# Shaping an antibody Fv against bacterial acylphosphatase

The target was a bacterial acylphosphatase: MATKHLLISGRVQGVGFRYTALHEAQRLGVTGWVMNEPDGSVRLVAQGPESAVAALEAWCREGPSGAVVQKVQVSVLDTHEVFPEFGIRC

The starting Fv had heavy (HC) and light (LC) chains, each numbered sequentially: VH: EVQLVQSGAEVKKPGASVKVSCKASGYNFRSNFLHWVRQAPGQGLEWIGYILPSERYTTYRRKFQGRVTMTADTSTSTVYMELSSLRSEDTAVYYCARMIGRALFNRINHYWGQGTLVTVSS VL: DVQVTQSPSSLSASVGDRVTITCRSSQSLNPILGNYGGSWYLHKPGKAPQLLIYEARNRASGVPDRFSGSGSGTDFTLTISSLQPEDFATYYCQQYKNQQYTFGQGTKVEIK

Predicted structure:
Amino acid sequence: MATKHLLISGRVQGVGFRYTALHEAQRLGVTGWVMNEPDGSVRLVAQGPESAVAALEAWCREGPSGAVVQKVQVSVLDTHEVFPEFGIRC
Amino acid sequence: EVQLVQSGAEVKKPGASVKVSCKASGYNFRSNFLHWVRQAPGQGLEWIGYILPSERYTTYRRKFQGRVTMTADTSTSTVYMELSSLRSEDTAVYYCARMIGRALFNRINHYWGQGTLVTVSS
Amino acid sequence: DVQVTQSPSSLSASVGDRVTITCRSSQSLNPILGNYGGSWYLHKPGKAPQLLIYEARNRASGVPDRFSGSGSGTDFTLTISSLQPEDFATYYCQQYKNQQYTFGQGTKVEIK
Repeated sequence: MATKHLLISGRVQGVGFRYTALHEAQRLGVTGWVMNEPDGSVRLVAQGPESAVAALEAWCREGPSGAVVQKVQVSVLDTHEVFPEFGIRC
Repeated sequence: EVQLVQSGAEVKKPGASVKVSCKASGYNFRSNFLHWVRQAPGQGLEWIGYILPSERYTTYRRKFQGRVTMTADTSTSTVYMELSSLRSEDTAVYYCARMIGRALFNRINHYWGQGTLVTVSS
Repeated sequence: DVQVTQSPSSLSASVGDRVTITCRSSQSLNPILGNYGGSWYLHKPGKAPQLLIYEARNRASGVPDRFSGSGSGTDFTLTISSLQPEDFATYYCQQYKNQQYTFGQGTKVEIK
């Protein structure tokens, strides 16, 4: 089990990034959340088996077909918080 | 357990609209995609689109763009699919389905409604 | 949109036969990009479709070992190693690319 935090920069808002990320997280069995940031970035927390979290991270570097991902800043969270599902935060 | 219960059969005339409902239970309705799929007599399965209820986010197959509208009522955990300008070719069994995921304990299973027969005839 | 073609459109077989159904996509499906193929469904008249295989090789919950899947890219295969009486049905492959789901046209497996 791993928990990672991603800050995704580029043309990543208004392109269905959050909704497609939810779709991929559910496919992979990854929990956590995704949100738009006021600065135009997308913030995502991914929790699950290490291989599933890595697969979601790899997807985030590409994004949906309308996105242009320029940078993904990744950090590992040492947290006790357990996310039961993957959700969209405002 | 996940259950999807659809509204009953409909008979419509060409040019009318139909609105089929799908009431969901046993999972987090708001945060999970719900799909619509149909099968016309003697034809294969055809994906229509999906909706994410919490965001009212929809994606439709191009063929149906402009004729289909999906909506959700989170207070009743119900999705609706409305198909307008009906033709005889729209006669089919319509299914709602939860087709994605490992959401519950990494077990993959899809859940389907019982189907709603829509008949379009003069 | 991805076009999906199954082969054959129908076949006749006997209980115990090995059955192979193929599915070809007009576009390659790269799972790293969130595109995937080779999901397989069984469908009988009057019943909801049943998922057999997801993401090319993985059996869904409760699906017998006689069902297996393989393939990548544009070509995917469903194999039934020893056909049983309950396996006479229509089979559909399904692909996912760019938020779109596409079913193949179906393969009807009939008793010989």

All structures, gains and losses described here were computational estimates, not measurements.

## CDR-H2 and CDR-L3

The first trial combined HC L52I, HC E55L and LC Q99S. HC L52 had rested on Y19 and L22 (residues without a chain label are the target's), HC E55 had lain against Y19, and LC Q99 had hydrogen-bonded to T20. With these mutations in place, the binder was predicted to fall far short of the starting sequence, which remained the working design. No reliable pose emerged to explain why.

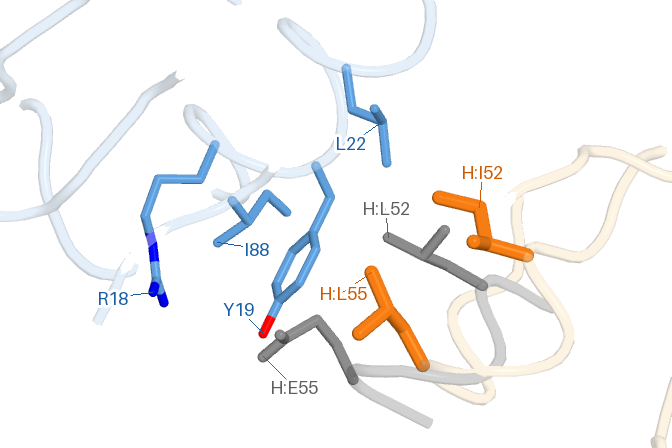
HC L52I and HC E55L with R18, Y19, L22 and I88, showing old side chains in gray, new ones in orange and target residues in blue. Throughout, dashed lines are the polar contacts of just the one model drawn; the discussion ignores those that don't recur across predictions.

Next came HC E55K, HC G101P and LC Q99N, replacing residues that had respectively leaned on Y19, grazed Q26 and bonded to T20. This variant was modelled as a much weaker binder than the working design. Its placement was uncertain, so contacts could not account for the loss.

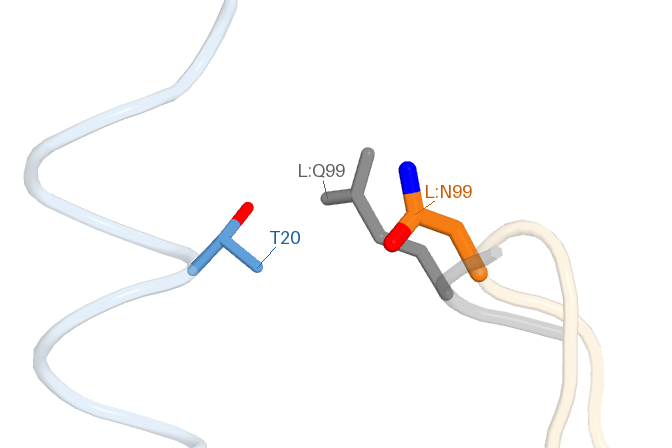
LC Q99N beside T20, with the variant laid onto the earlier pose.

The third trial made HC N28P, HC L52D and LC Y96V. HC N28 had brushed E85, HC L52 had covered Y19 and L22, and LC Y96 had packed against and hydrogen-bonded to H23. Predicted affinity fell steeply, again without a trustworthy pose. Placing a charge against nonpolar side chains, or removing a partner of H23, could each have been costly.

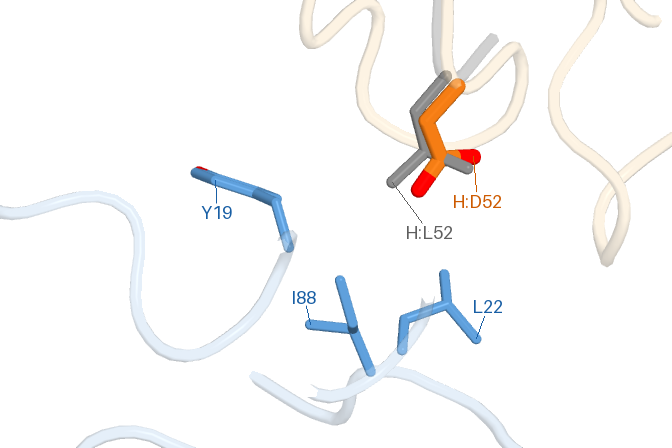
HC L52D with Y19, L22 and I88, with the variant laid onto the earlier pose.

## Along the helix from Y19 to L28

HC S31F was paired with LC Y101V. The serine had bonded to Q26 through its backbone, while the tyrosine had offered H23 both packing and a hydrogen bond. The binder's computed hold loosened. HC F31 kept the backbone bond, which needed no particular side chain, but LC V101 made no lasting contact. Although the LC P31 backbone gained a bond to R27, reduced support for H23 probably mattered more.

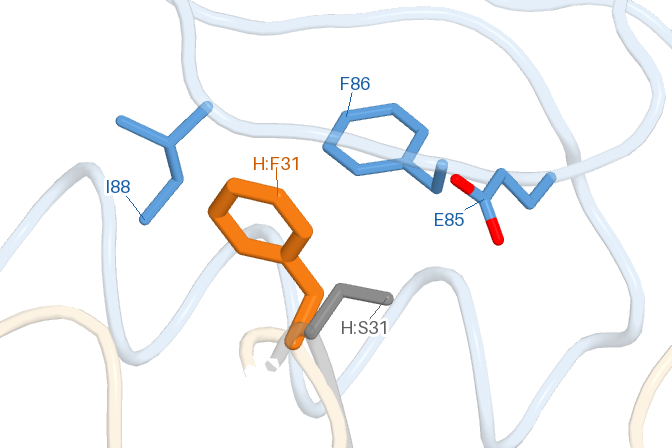
HC S31F with E85, F86 and I88.

The fifth trial introduced HC Y57N, HC R102K and LC P31A. HC Y57 had lain on Y19, HC R102 had stretched across R27, L28 and G29, and LC P31 had skimmed R27. In the prediction, this binder underperformed the working design. The pose moved: HC N57 still met Y19, but HC K102 scarcely reached G29 and LC A31 only grazed A58. HC E55 left Y19 and HC I100 left H23. New hydrogen bonds from HC T59 to Y19 and between the HC G101 and Q26 backbones apparently could not compensate.

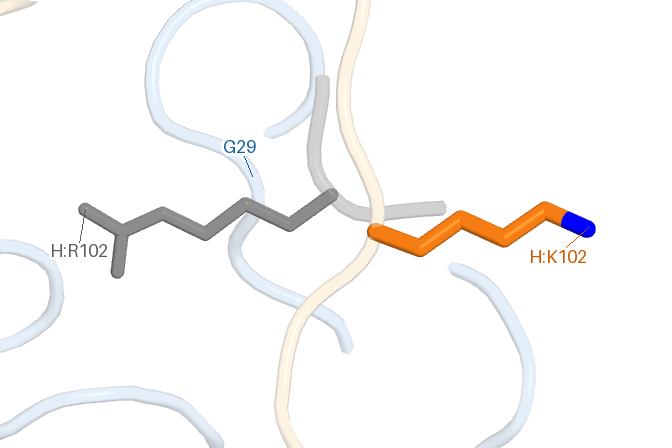
HC R102K beside G29, with the old binder laid onto the new pose.

LC Y96Q and LC Y101E replaced the tyrosines bonded to H23, alongside HC N106Q at a position without steady contact. The variant was a weaker predicted binder than the working design. LC Q96 only brushed H23 and R27, LC E101 hardly met H23, and HC Q106 stayed unengaged. LC Y36 gained a bond to E24, but flexible polar chains seemed poor substitutes for rings around the histidine.

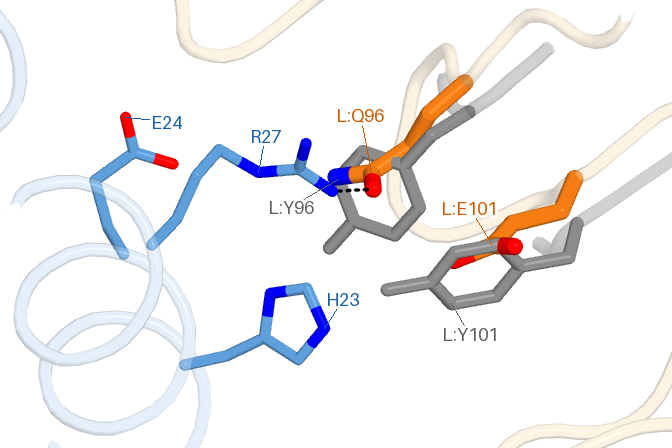
LC Y96Q and LC Y101E with H23, E24 and R27.

HC E55L and HC Y57F made side chains lying against Y19 less polar. Computed affinity dropped sharply relative to the working design. Both new residues still rested on Y19, and HC L55 also reached I88, so the contacts left this loss unexplained.

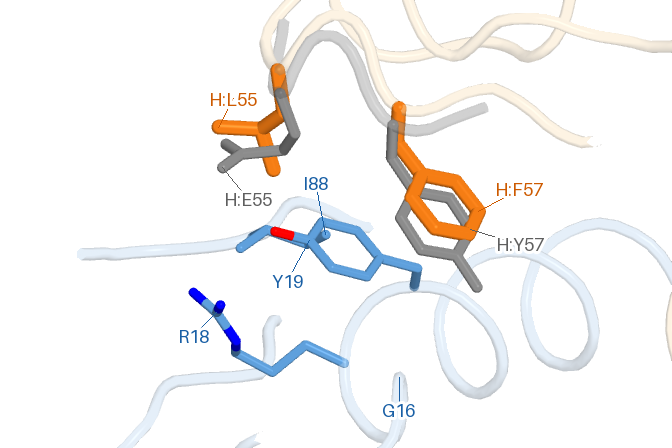
HC E55L and HC Y57F with G16, R18, Y19 and I88.

## CDR-H3 and its neighbours

The eighth trial combined HC L34M, HC G101A and HC L104P. Neither leucine had steadily touched the target, and the glycine had only grazed Q26. The modelled hold tightened, and this became the working design. HC P104 lightly met G29, T31 and P84, HC M34 and HC A101 made no lasting contact, and LC Y36 gained hydrogen bonds to E24 and R27. Adding proline and removing glycine both restrict a backbone and may have steadied CDR-H3, though no mutation was tested alone.

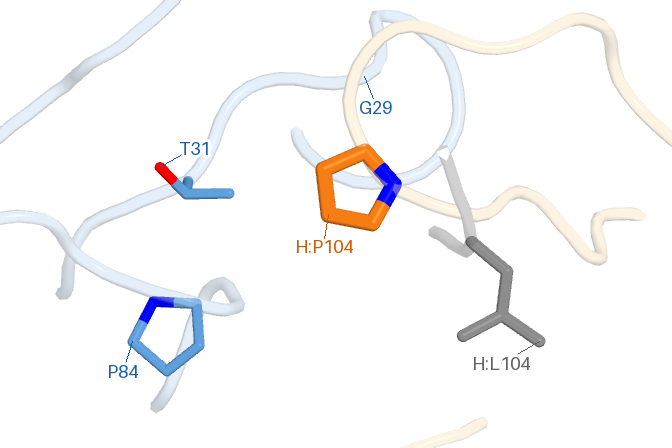
HC L104P with G29, T31 and P84, with the old binder laid onto the new pose.

HC R102K and LC Q99N were tried on this background. Here the arginine had bonded to the R27 and L28 backbones and lain against L28 and G29, while the glutamine had skimmed T20, P64 and S65. With both in place, the binder was expected to trail the working design by a wide margin. HC K102 merely brushed Q26, R27 and G29, as LC N99 did T20 and P64. Lysine kept the charge but probably could not replace the branched guanidinium group as a donor to backbone carbonyls at the helix end.

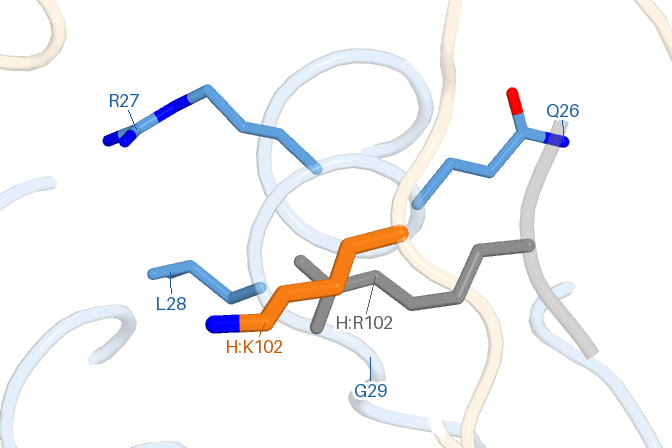
HC R102K with Q26, R27, L28 and G29.

The tenth trial joined HC F33Y, at a ring seated on L22 and H23, with LC L33D, at a leucine resting on E62. The variant was computed to be a far weaker binder. HC Y33 kept its packing and bonded to the Y19 backbone, but the pose shifted and LC D33 barely reached W59 and E62. LC Y96 gained a bond to E24, while LC Y36 lost its bonds. The added hydroxyl may have displaced the binder, and E62 may have repelled the aspartate.

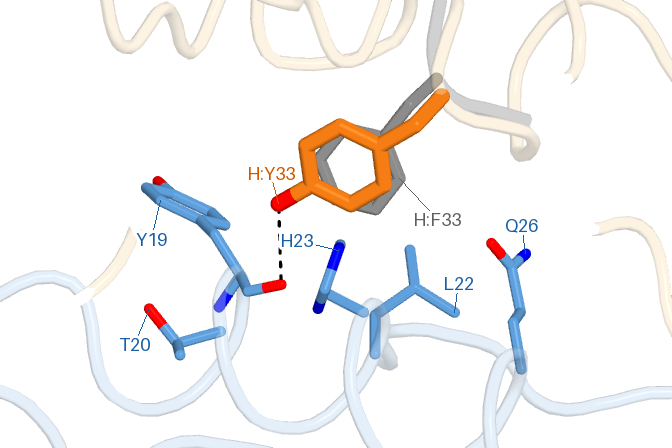
HC F33Y with Y19, T20, L22, H23 and Q26.

HC L52V and HC I100L reshaped aliphatic residues that had packed against L22 and against H23 and Q26, respectively. Predicted affinity fell greatly. HC V52 still met L22 and HC N28 settled against E85, but HC L100 retained only a glancing contact with Q26. Isoleucine's branching near the backbone probably fitted this helix face better.

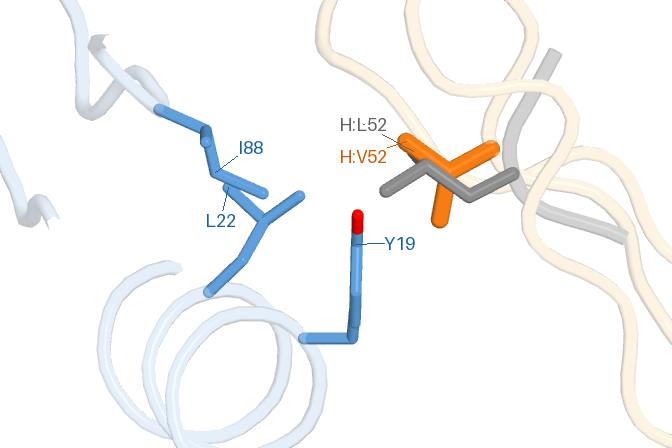
HC L52V with Y19, L22 and I88.

The twelfth trial made HC F33Y, HC I100Q and LC Y36D. HC F33 had covered L22 and H23, HC I100 had met H23 and Q26, and LC Y36 had both packed against and bonded to E24 and R27. The predicted hold loosened severely. In a shifted pose, HC Y33 bonded to the Y19 backbone and HC Q100 to H23, but LC D36 hardly touched R27 and HC R102 lost its bond to the R27 backbone. The new polar contacts apparently did not repay the disturbed fit.

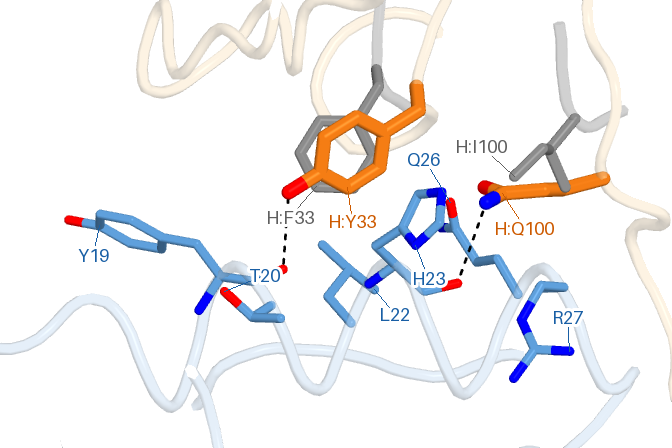
HC F33Y and HC I100Q with Y19, T20, L22, H23, Q26 and R27.

## CDR-L1 and the surrounding loops

LC I32M and LC Y36F came next. The isoleucine had brushed A58 and W59, and the tyrosine had packed against and bonded to E24 and R27. With these in place, the binder was predicted to outbind the working design, and both were carried forward. LC M32 grazed A55 and A58, and LC F36 had no steady contact. Elsewhere, the LC L33 backbone bonded to R27, HC Y50 met H23 and HC L52 met Y19, while HC contacts with L28, E85 and I88 lapsed. Better seating on the helix may have outweighed these losses, but neither mutation could be credited alone.

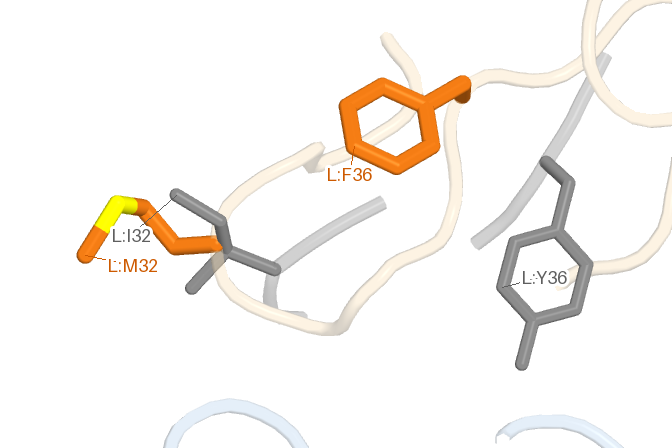
LC Y36F and LC I32M, with the old binder laid onto the new pose.

HC N32K was then paired with LC Q99N. HC N32 had skimmed Q26, and LC Q99 by now lay on T20 and bonded to E24. The variant was a much weaker binder in the model. HC K32 lightly touched Q26 and E85, and LC N99 only grazed T20. HC R102 gained packing, but HC L52 left Y19, HC Y57 left G16 and LC L33 lost its R27 bond. Asparagine, a methylene shorter than glutamine, probably could not reach E24.

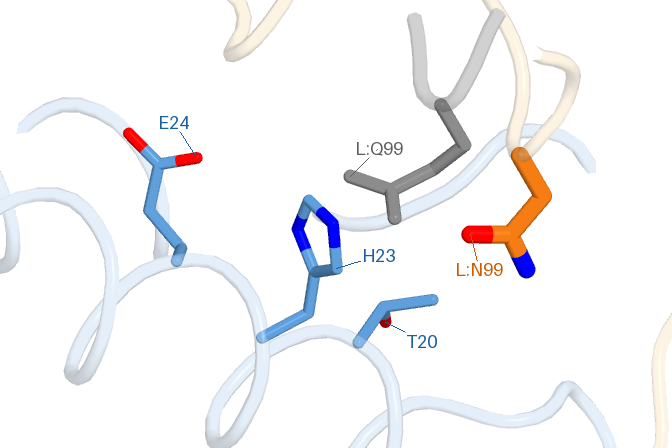
LC Q99N with T20, H23 and E24.

The fifteenth trial combined HC R107E, LC N30P and LC Q99N. The arginine had lacked steady contact, the asparagine had brushed E62, and the glutamine had engaged T20 and E24. Estimated affinity fell far below that of the working design. HC E107 and LC P30 were unengaged, and LC N99 again barely reached T20. LC F36 settled on R27, but the LC L33 and LC G34 backbones lost their bonds to it, perhaps because proline reshaped CDR-L1.

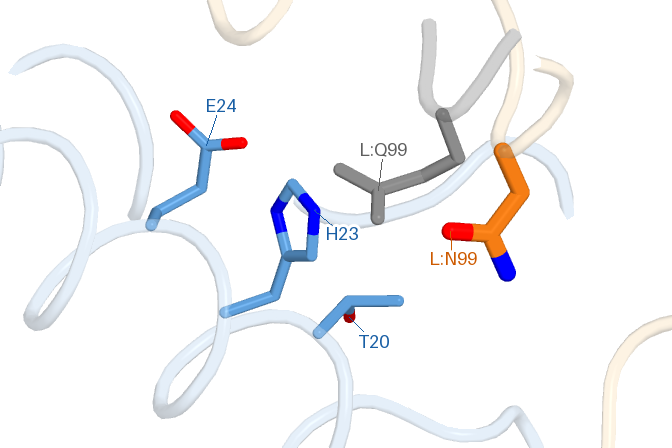
LC Q99N shown against T20, H23 and E24.

HC R30A and LC G37S altered positions with no lasting target contact. The computed hold loosened. Neither new residue engaged the target, and LC Q99 gained a bond to T20, but LC L33 lost its R27 bond and its packing on A58. The glycine may have allowed a loop shape that serine disfavored.

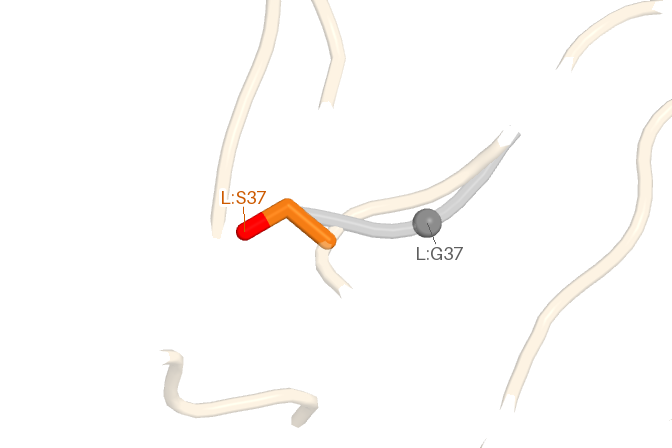
Close-up of LC G37S.

The seventeenth trial made HC F33Y, HC Y50D and LC L33F. HC F33 had rested on L22 and H23, and HC Y50 on H23, while LC L33 had covered A58, W59 and E62 and bonded to R27. With these in place, the binder was predicted to underperform the working design badly. The pose shifted, with HC Y33 again bonding to the Y19 backbone. HC D50 disengaged, LC F33 kept only E62, and LC G34 lost its R27 bond. Poorer enclosure of H23 and a displaced CDR-L1 were plausible causes.

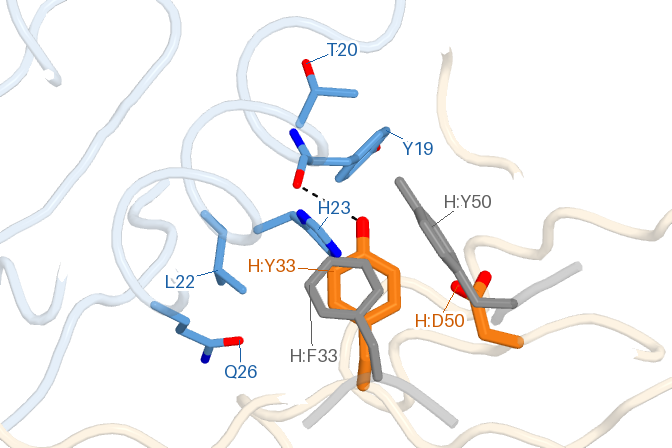
HC F33Y and HC Y50D with Y19, T20, L22, H23 and Q26.

## The whole interface

The best design carried HC L34M, HC G101A, HC L104P, LC I32M and LC Y36F. It was predicted to bind far better than the start, with a confidently modelled interface.

Its sequence was: VH: EVQLVQSGAEVKKPGASVKVSCKASGYNFRSNFMHWVRQAPGQGLEWIGYILPSERYTTYRRKFQGRVTMTADTSTSTVYMELSSLRSEDTAVYYCARMIARAPFNRINHYWGQGTLVTVSS VL: DVQVTQSPSSLSASVGDRVTITCRSSQSLNPMLGNFGGSWYLHKPGKAPQLLIYEARNRASGVPDRFSGSGSGTDFTLTISSLQPEDFATYYCQQYKNQQYTFGQGTKVEIK

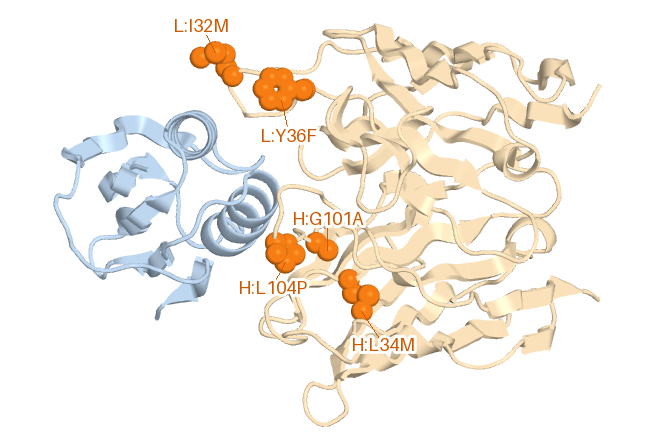
The final complex, with the target pale blue, the binder pale orange and side chains differing from the start as orange spheres.

The predictions favored a binder that enclosed H23 with aromatic rings at HC F33, HC Y50, LC Y96 and LC Y101, the LC pair supplying hydrogen bonds, and with the branched HC I100 alongside. Y19 was covered by aliphatic HC L52 together with HC E55 and HC Y57, their polar groups intact. A full-length glutamine at LC Q99 reached T20 and E24, arginine at HC R102 held the helix end, and leucine at LC L33 fitted A58, W59 and E62. Backbone bonds tied HC S31 to Q26, and LC L33 and LC G34 to R27.

Predicted gains came with mutations whose new side chains touched the target lightly at most. Since mutations always came in groups, the warnings were inferences: the predictions favored avoiding a hydroxyl on HC F33, lysine in place of HC R102, a shorter LC Q99, acids at nonpolar contacts, and the loss of rings around H23.